Fitting a Minibinder to an XRE Family Regulator

A protein surface that mixes oily side chains with polar and charged ones poses a problem: a binder must cover the former without depriving the latter of partners once water is displaced. The target here, an XRE family transcriptional regulator from Bacillota, presents such a surface, mostly on helices. The binder is a helical miniprotein of 66 residues. All structures and binding outcomes described here come from computation, not measurement.

Target sequence: MIHINVERIRQARGVTKTHMAKKLNLSLQGYRHIASGSVRLDAERLKVIGLILNVNPSTFFDDKLTELVIKEIDSIGSNDSVGQPNKNKKRKPGEG

Starting binder: SELEREREYRRFARGMSAAEQIPELKESIRNLERYLRKVRDEDIKEWLRGQIDLYRRRVAELEAAQ

Folding the sequences together gives this model.
């Protein structure tokens, strides 16, 4: 089920349930209902979850793609990683 | 964005042969089709249809290259 794949990727990324709840504007218990599958995930929440976890939301519907993403995270996780993705480095506009 | 999904899959599947990828893609297509029958949200349906189409084209490419 898609909530299982959300949780697998969350755990692999090292993101806490508290962090997910805050970013989704939910209580921790609200997120726990999502994680357990007790509450349906709509498209808007899935889009936000995908942004937090740095994956396309269609990934959560694809057990094999989820597995491949987790393997890639494990491979990177052996390195000197911070708790957040490095892909979104911001550029500062030059104003001198 | 469909091009970005294709590149993400190819990157993640690096090191897998066509013989290894084809059955995995076919299983993914079956599961996505199962979800497509169950979900009612039109945005989610659109995501699933896009992914299924991408995977079908990828299977065709891999089978043609064998």
């Amino acid at each position: 089920m898609i909530h299982i794949n959300v949780e697998r990727i969350r755990q692999a990324r090292g993101v806490t349930k508290t962090h997910m709840a805050k970013k989704l504007n939910l209580s921790l218990q609200g997120y726990r209902h999502i994680a357990s599958g007790s509450v349906r995930l709509d498209a808007e929440r899935l889009k936000v979850i995908g942004l937090i976890l740095n994956v396309n939301p269609s990934t959560f519907f694809d057990d094999k793609l989820t597995e491949l993403v987790i393997k890639e995270i494990d491979s990177i996780g052996s390195n000197d990683s911070v708790g957040q993705p490095n892909k979104n480095k911001k550029r500062k506009p030059g104003e001198g | 964005s469909e091009l970005e999904r294709e590149r993400e899959y190819r990157r993640f599947a690096r090191g897998m042969s066509a013989a290894e990828q084809i059955p995995e893609l076919k299983e993914s297509i079956r599961n996505l089709e199962r979800y497509l029958r169950k979900v009612r949200d039109e945005d989610i349906k659109e995501w699933l249809r896009g992914q299924i189409d991408l995977y079908r084209r990828r299977v065709a490419e891999l089978e043609a290259a064998q």

At the start, binder Leu32, Tyr35, Ile44 and Leu48 gather around target Phe61, and binder Trp47 covers target Ala43, Leu46, Lys47 and Pro57. Binder Ser28 and Tyr55 hydrogen-bond to target Asp62, and salt bridges reach target Lys64 and Glu72. Each trial makes one replacement in the running best, initially this starting binder.

In the first trial, the binder bearing p.Val39Tyr is predicted to stick to the target far better than the running best. Val39, in a binder loop, has no lasting contact, whereas tyrosine reaches target Phe61. Binder Asp43 also gains a salt bridge to target Lys47, while binder Phe12 leaves target Leu68. The larger side chain may help enclose Phe61, though that need not be the whole explanation. Tyr39 is carried forward.

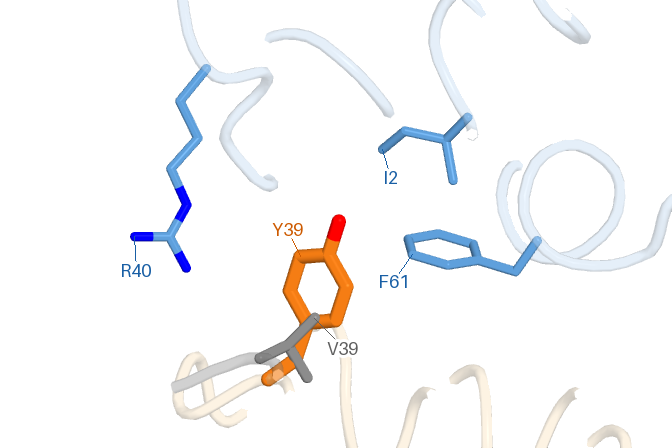
The p.Val39Tyr site beside target Ile2, Arg40 and Phe61, with the old side chain gray, the new one orange and target residues blue. These views use one predicted model apiece and draw its polar contacts as dashes; the text counts only contacts that most of the models share.

All told, the p.Gln51Arg variant is predicted to bind the target more strongly. On the binder's third helix, Gln51 both rests against target Ser58 and hydrogen-bonds to it. Arginine, another long and flexible donor, keeps only the hydrogen bond, and binder Trp47 loses a contact with target Phe61. These contacts do not explain the gain. Arg51 joins the running best.

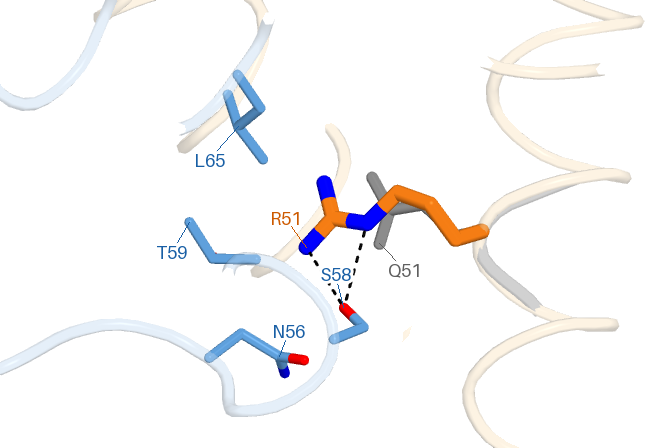
The p.Gln51Arg site with target Asn56, Ser58, Thr59 and Leu65.

With p.Arg51Ala in place, predicted binding is far weaker than for the running best. A methyl group cannot hydrogen-bond and only grazes target Ser58, and binder Phe12 loses target Val69 and Glu72. The position appears to need reach and polarity, so arginine stays.

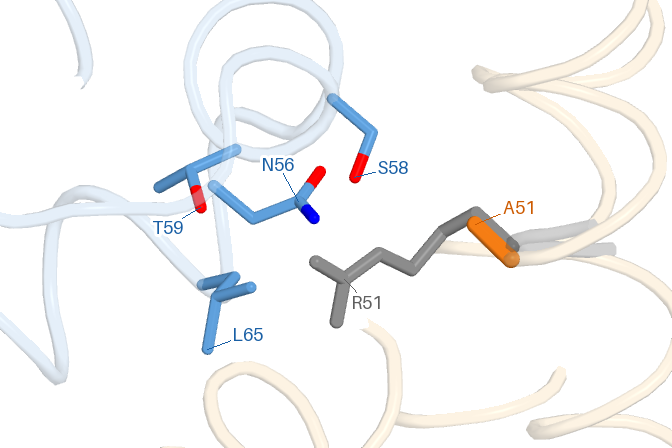
The p.Arg51Ala site with target Asn56, Ser58, Thr59 and Leu65.

Applied to this binder, p.Leu32Lys yields a much looser binder in the prediction. Leu32, on the second helix, lies against target Phe61. The lysine variant cannot be placed reliably on the target, so its contacts are unknown. Burying a charge in this oily cluster is probably costly, and leucine is retained.

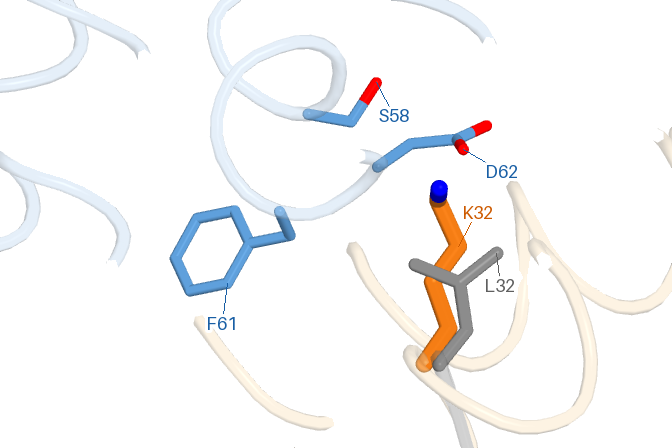
The p.Leu32Lys variant laid onto the earlier design's pose, with target Ser58, Phe61 and Asp62.

The binder bearing p.Trp47Val is expected to hold the target far less well than the running best. Tryptophan spreads from the third helix across target Ala43, Leu46, Lys47 and Pro57. Valine keeps Pro57 and meets Ser58 and Phe61, but abandons the rest. New hydrogen bonds from binder Glu8 and Arg51 to target Thr59 apparently cannot make up for the broad indole ring. Trp47 stays.

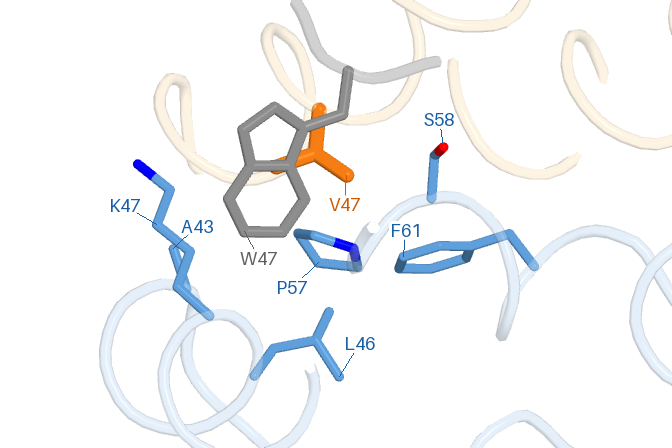
The p.Trp47Val site with target Ala43, Leu46, Lys47, Pro57, Ser58 and Phe61.

Overall, the p.Arg5Phe variant binds much more weakly in the model. Either side chain, on the first helix, touches target Asn56. However, binder Arg11 loses its salt bridge to target Glu72, and binder Phe12 loses target Leu65. The ring may disturb how this helix sits, and it is not adopted.

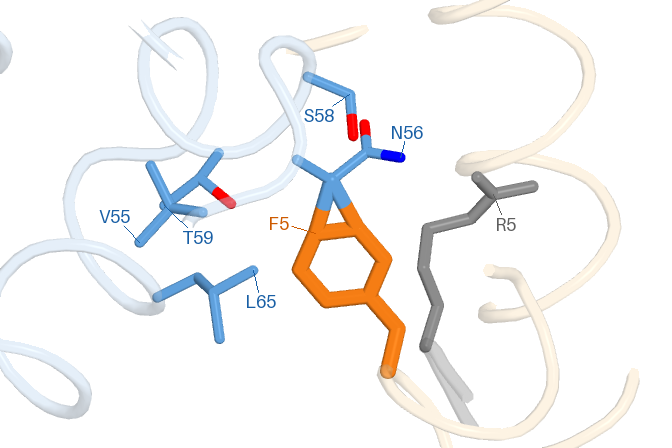
The p.Arg5Phe site, with the old binder laid onto the new pose, near target Val55, Asn56, Ser58, Thr59 and Leu65.

With p.Arg14Met in place, computed binding is weaker than for the running best. Arg14 forms a salt bridge from a binder loop to target Glu72, while neutral methionine finds no stable partner. Losing the charge pair is the likely cost, and arginine remains.

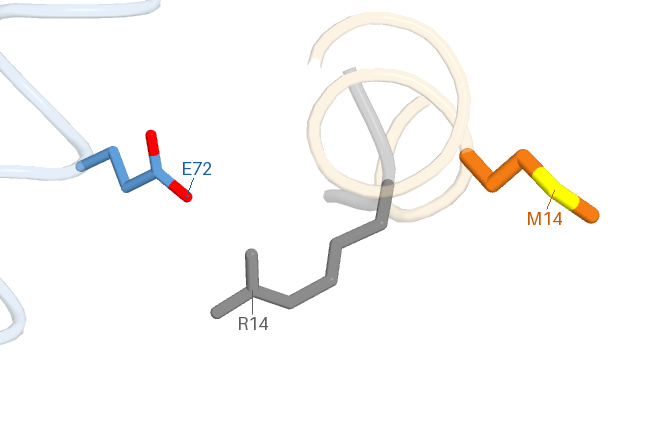
The p.Arg14Met site with target Glu72.

The replacement p.Arg51Val yields a far looser predicted binder. Arginine's hydrogen bond to target Ser58 gives way to a glancing touch, although binder Glu8 gains a hydrogen bond to target Thr59. Like alanine, valine seems too short and nonpolar, and its branching also suits a helix poorly. It is set aside.

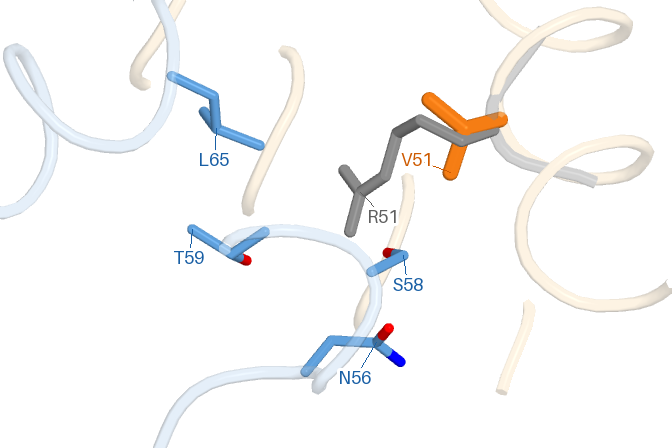
The p.Arg51Val site with target Asn56, Ser58, Thr59 and Leu65.

The binder bearing p.Ile44Thr is predicted to stick less well than the running best. From the third helix, isoleucine spans target Ala43 and Phe61, but smaller, more polar threonine reaches only Phe61. The hydrogen bond from binder Glu8 to target Thr59 appears again, seemingly without repaying the lost nonpolar cover. Ile44 is kept.

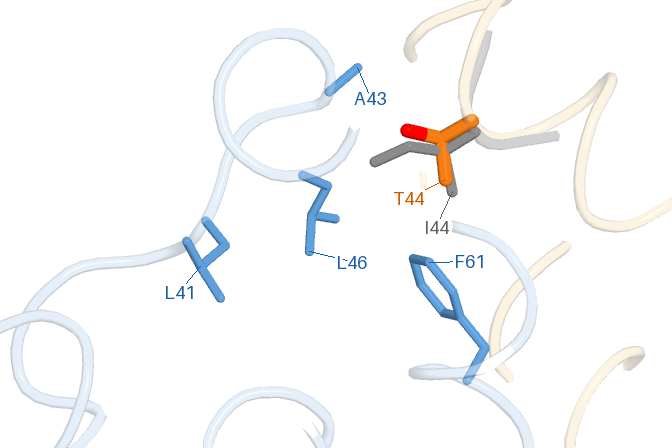
The p.Ile44Thr site with target Leu41, Ala43, Leu46 and Phe61.

On balance, the p.Arg51Leu variant is expected to bind more weakly. Leucine trades the hydrogen bond for packing against target Ser58 and Leu65, which may explain why it costs less than alanine or valine. Binder Trp47 gains target Ser58, but binder Phe12 loses target Val69 and Glu72, and binder Glu27 loses its salt bridge to target Lys64. The running best is unchanged.

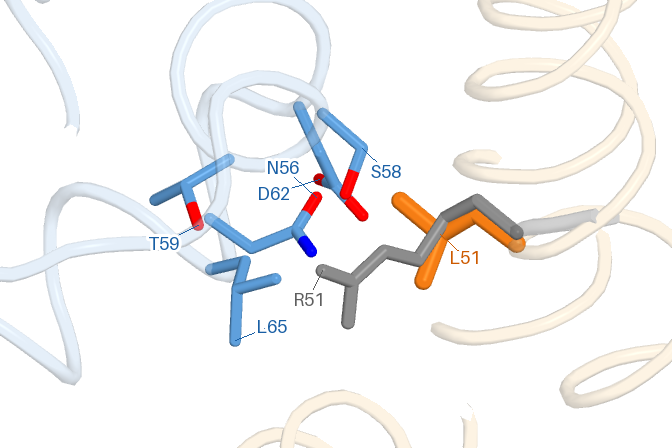
The p.Arg51Leu site with target Asn56, Ser58, Thr59, Asp62 and Leu65.

With p.Arg51Tyr in place, modelled binding is far weaker than for the running best. No dependable arrangement of the complex emerges to compare with arginine's bond to target Ser58. Tyrosine can donate a hydrogen bond, but its rigid ring may not fit where a flexible chain does. Arg51 stays.

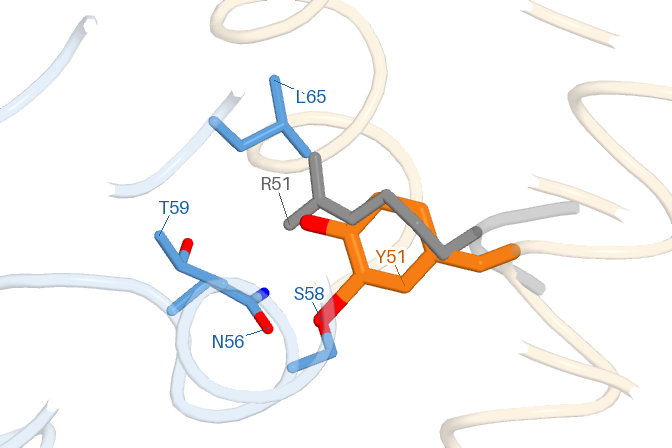
The p.Arg51Tyr site with target Asn56, Ser58, Thr59 and Leu65.

Applied to this binder, p.Phe12Leu yields a tighter binder in the prediction. In the running best, Phe12 extends from the first helix to target Leu65, Leu68, Val69 and Glu72, and leucine keeps all but Leu65. Binder Trp47 regains target Phe61, while the salt bridge from binder Glu27 to target Lys64 disappears. The contacts offer no clear cause, though the smaller side chain may settle more easily against the target helix. Leu12 is carried forward.

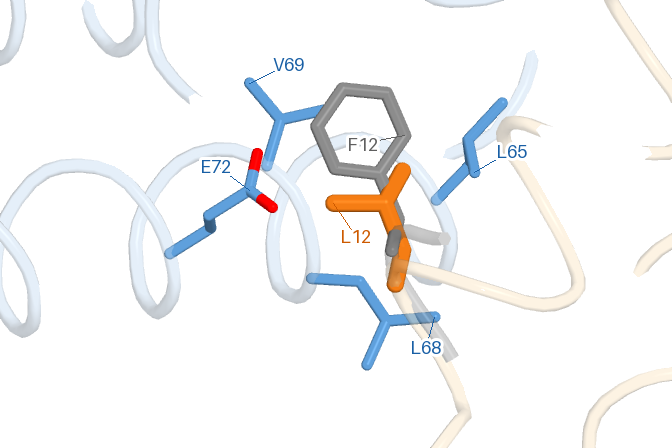
The p.Phe12Leu site with target Leu65, Leu68, Val69 and Glu72.

The binder bearing p.Trp47Arg is predicted to stick far less well than the running best. Tryptophan's packing from target Ala43 to Phe61 is replaced by faint contact with target Lys47, Pro57 and Ser58, and the binder shifts position. Like valine, arginine lacks a broad nonpolar face, and Lys47 may also repel it. Tryptophan is retained.

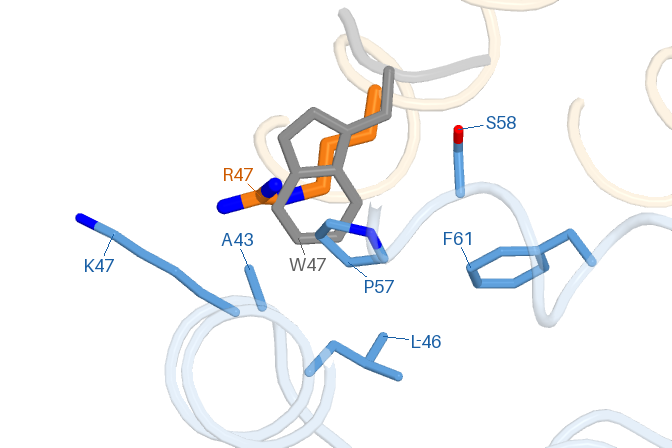
The p.Trp47Arg site with target Ala43, Leu46, Lys47, Pro57, Ser58 and Phe61.

All told, the p.Leu48Ile variant shows about the same predicted binding. Both isomers lie against target Phe61 from the third helix, suggesting some tolerance in the shape of this nonpolar side chain. With no gain, Leu48 stays.

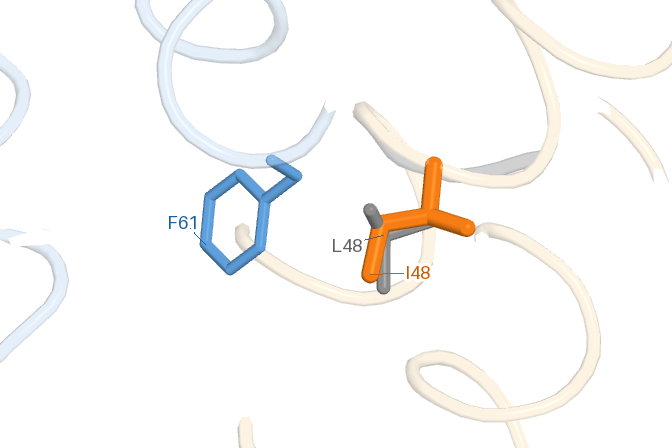
The p.Leu48Ile site with target Phe61.

With p.Tyr39Leu in place, computed binding is about the same as for the running best. Unlike tyrosine, leucine only brushes target Phe61. Binder Trp47 also loses Phe61, and binder Asp43 loses its bridge to target Lys47, while binder Leu48 gains target Ser58. Tyrosine's earlier advantage therefore seems not to require its ring or those particular contacts, and may reflect loop preferences instead. Tyr39 remains.

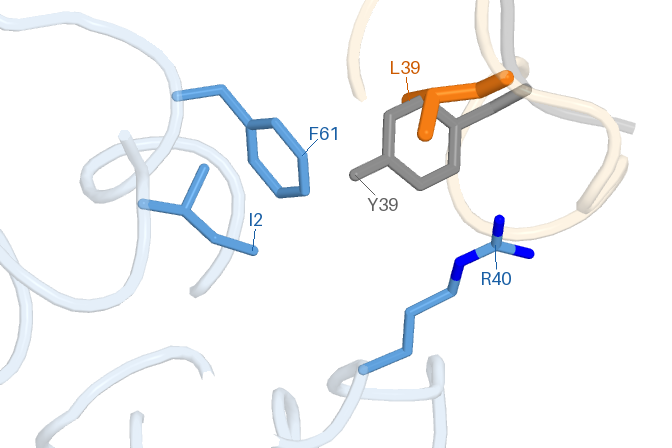
The p.Tyr39Leu site with target Ile2, Arg40 and Phe61.

The replacement p.Leu48Pro yields a looser predicted binder. Proline still touches target Phe61, but binder Tyr39 no longer does, and binder Asp43 loses its bridge to target Lys47. In exchange, binder Tyr35 hydrogen-bonds to the backbone of target Met1, and binder Trp47 and Arg51 settle against target Ser58. Unlike leucine or isoleucine, proline lacks a backbone amide hydrogen and probably strains the helix. It is not kept.

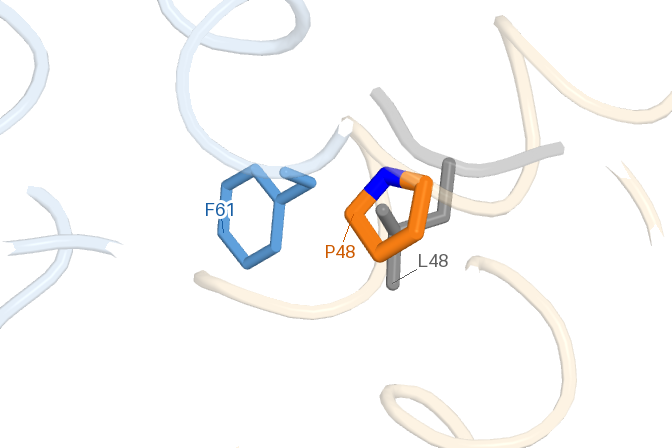
The p.Leu48Pro site with target Phe61.

The best design overall combines p.Val39Tyr, p.Gln51Arg and p.Phe12Leu. Its interface is modelled with confidence, and it is predicted to bind far better than the starting binder.

Final binder: SELEREREYRRLARGMSAAEQIPELKESIRNLERYLRKYRDEDIKEWLRGRIDLYRRRVAELEAAQ

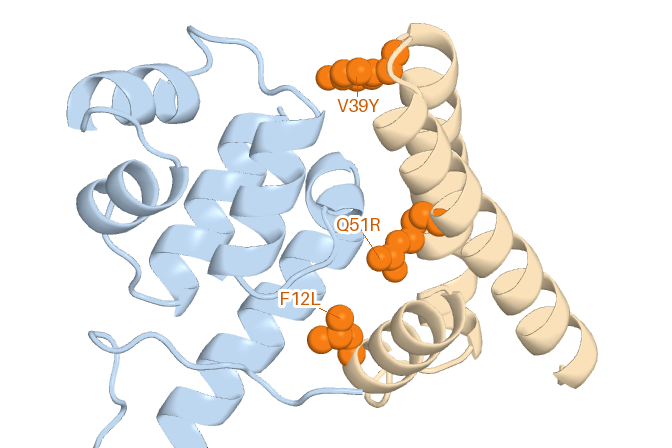
The whole final complex, with the target pale blue, the binder pale orange and side chains that differ from the start as orange spheres.

The predictions favor a nonpolar enclosure for target Phe61, built from binder Leu32, Tyr35, Ile44 and leucine or isoleucine at 48, with tyrosine or leucine in the loop at 39. They favor broad tryptophan at binder position 47 for the patch around target Leu46 and Pro57, and leucine over phenylalanine at 12 against target Leu68 and Val69. On the polar side, they prefer a long, flexible donor at 51 for target Ser58, with arginine the best tried, and arginines at 5 and 14, near target Asn56 and Glu72. Hydrogen bonds from binder Ser28 and Tyr55 to target Asp62 persist but are untested. The changes they disfavor are charge at 32 or 47, smaller side chains at 44 or 47, proline at 48, phenylalanine at 5, loss of charge at 14, and nonpolar or aromatic residues at 51.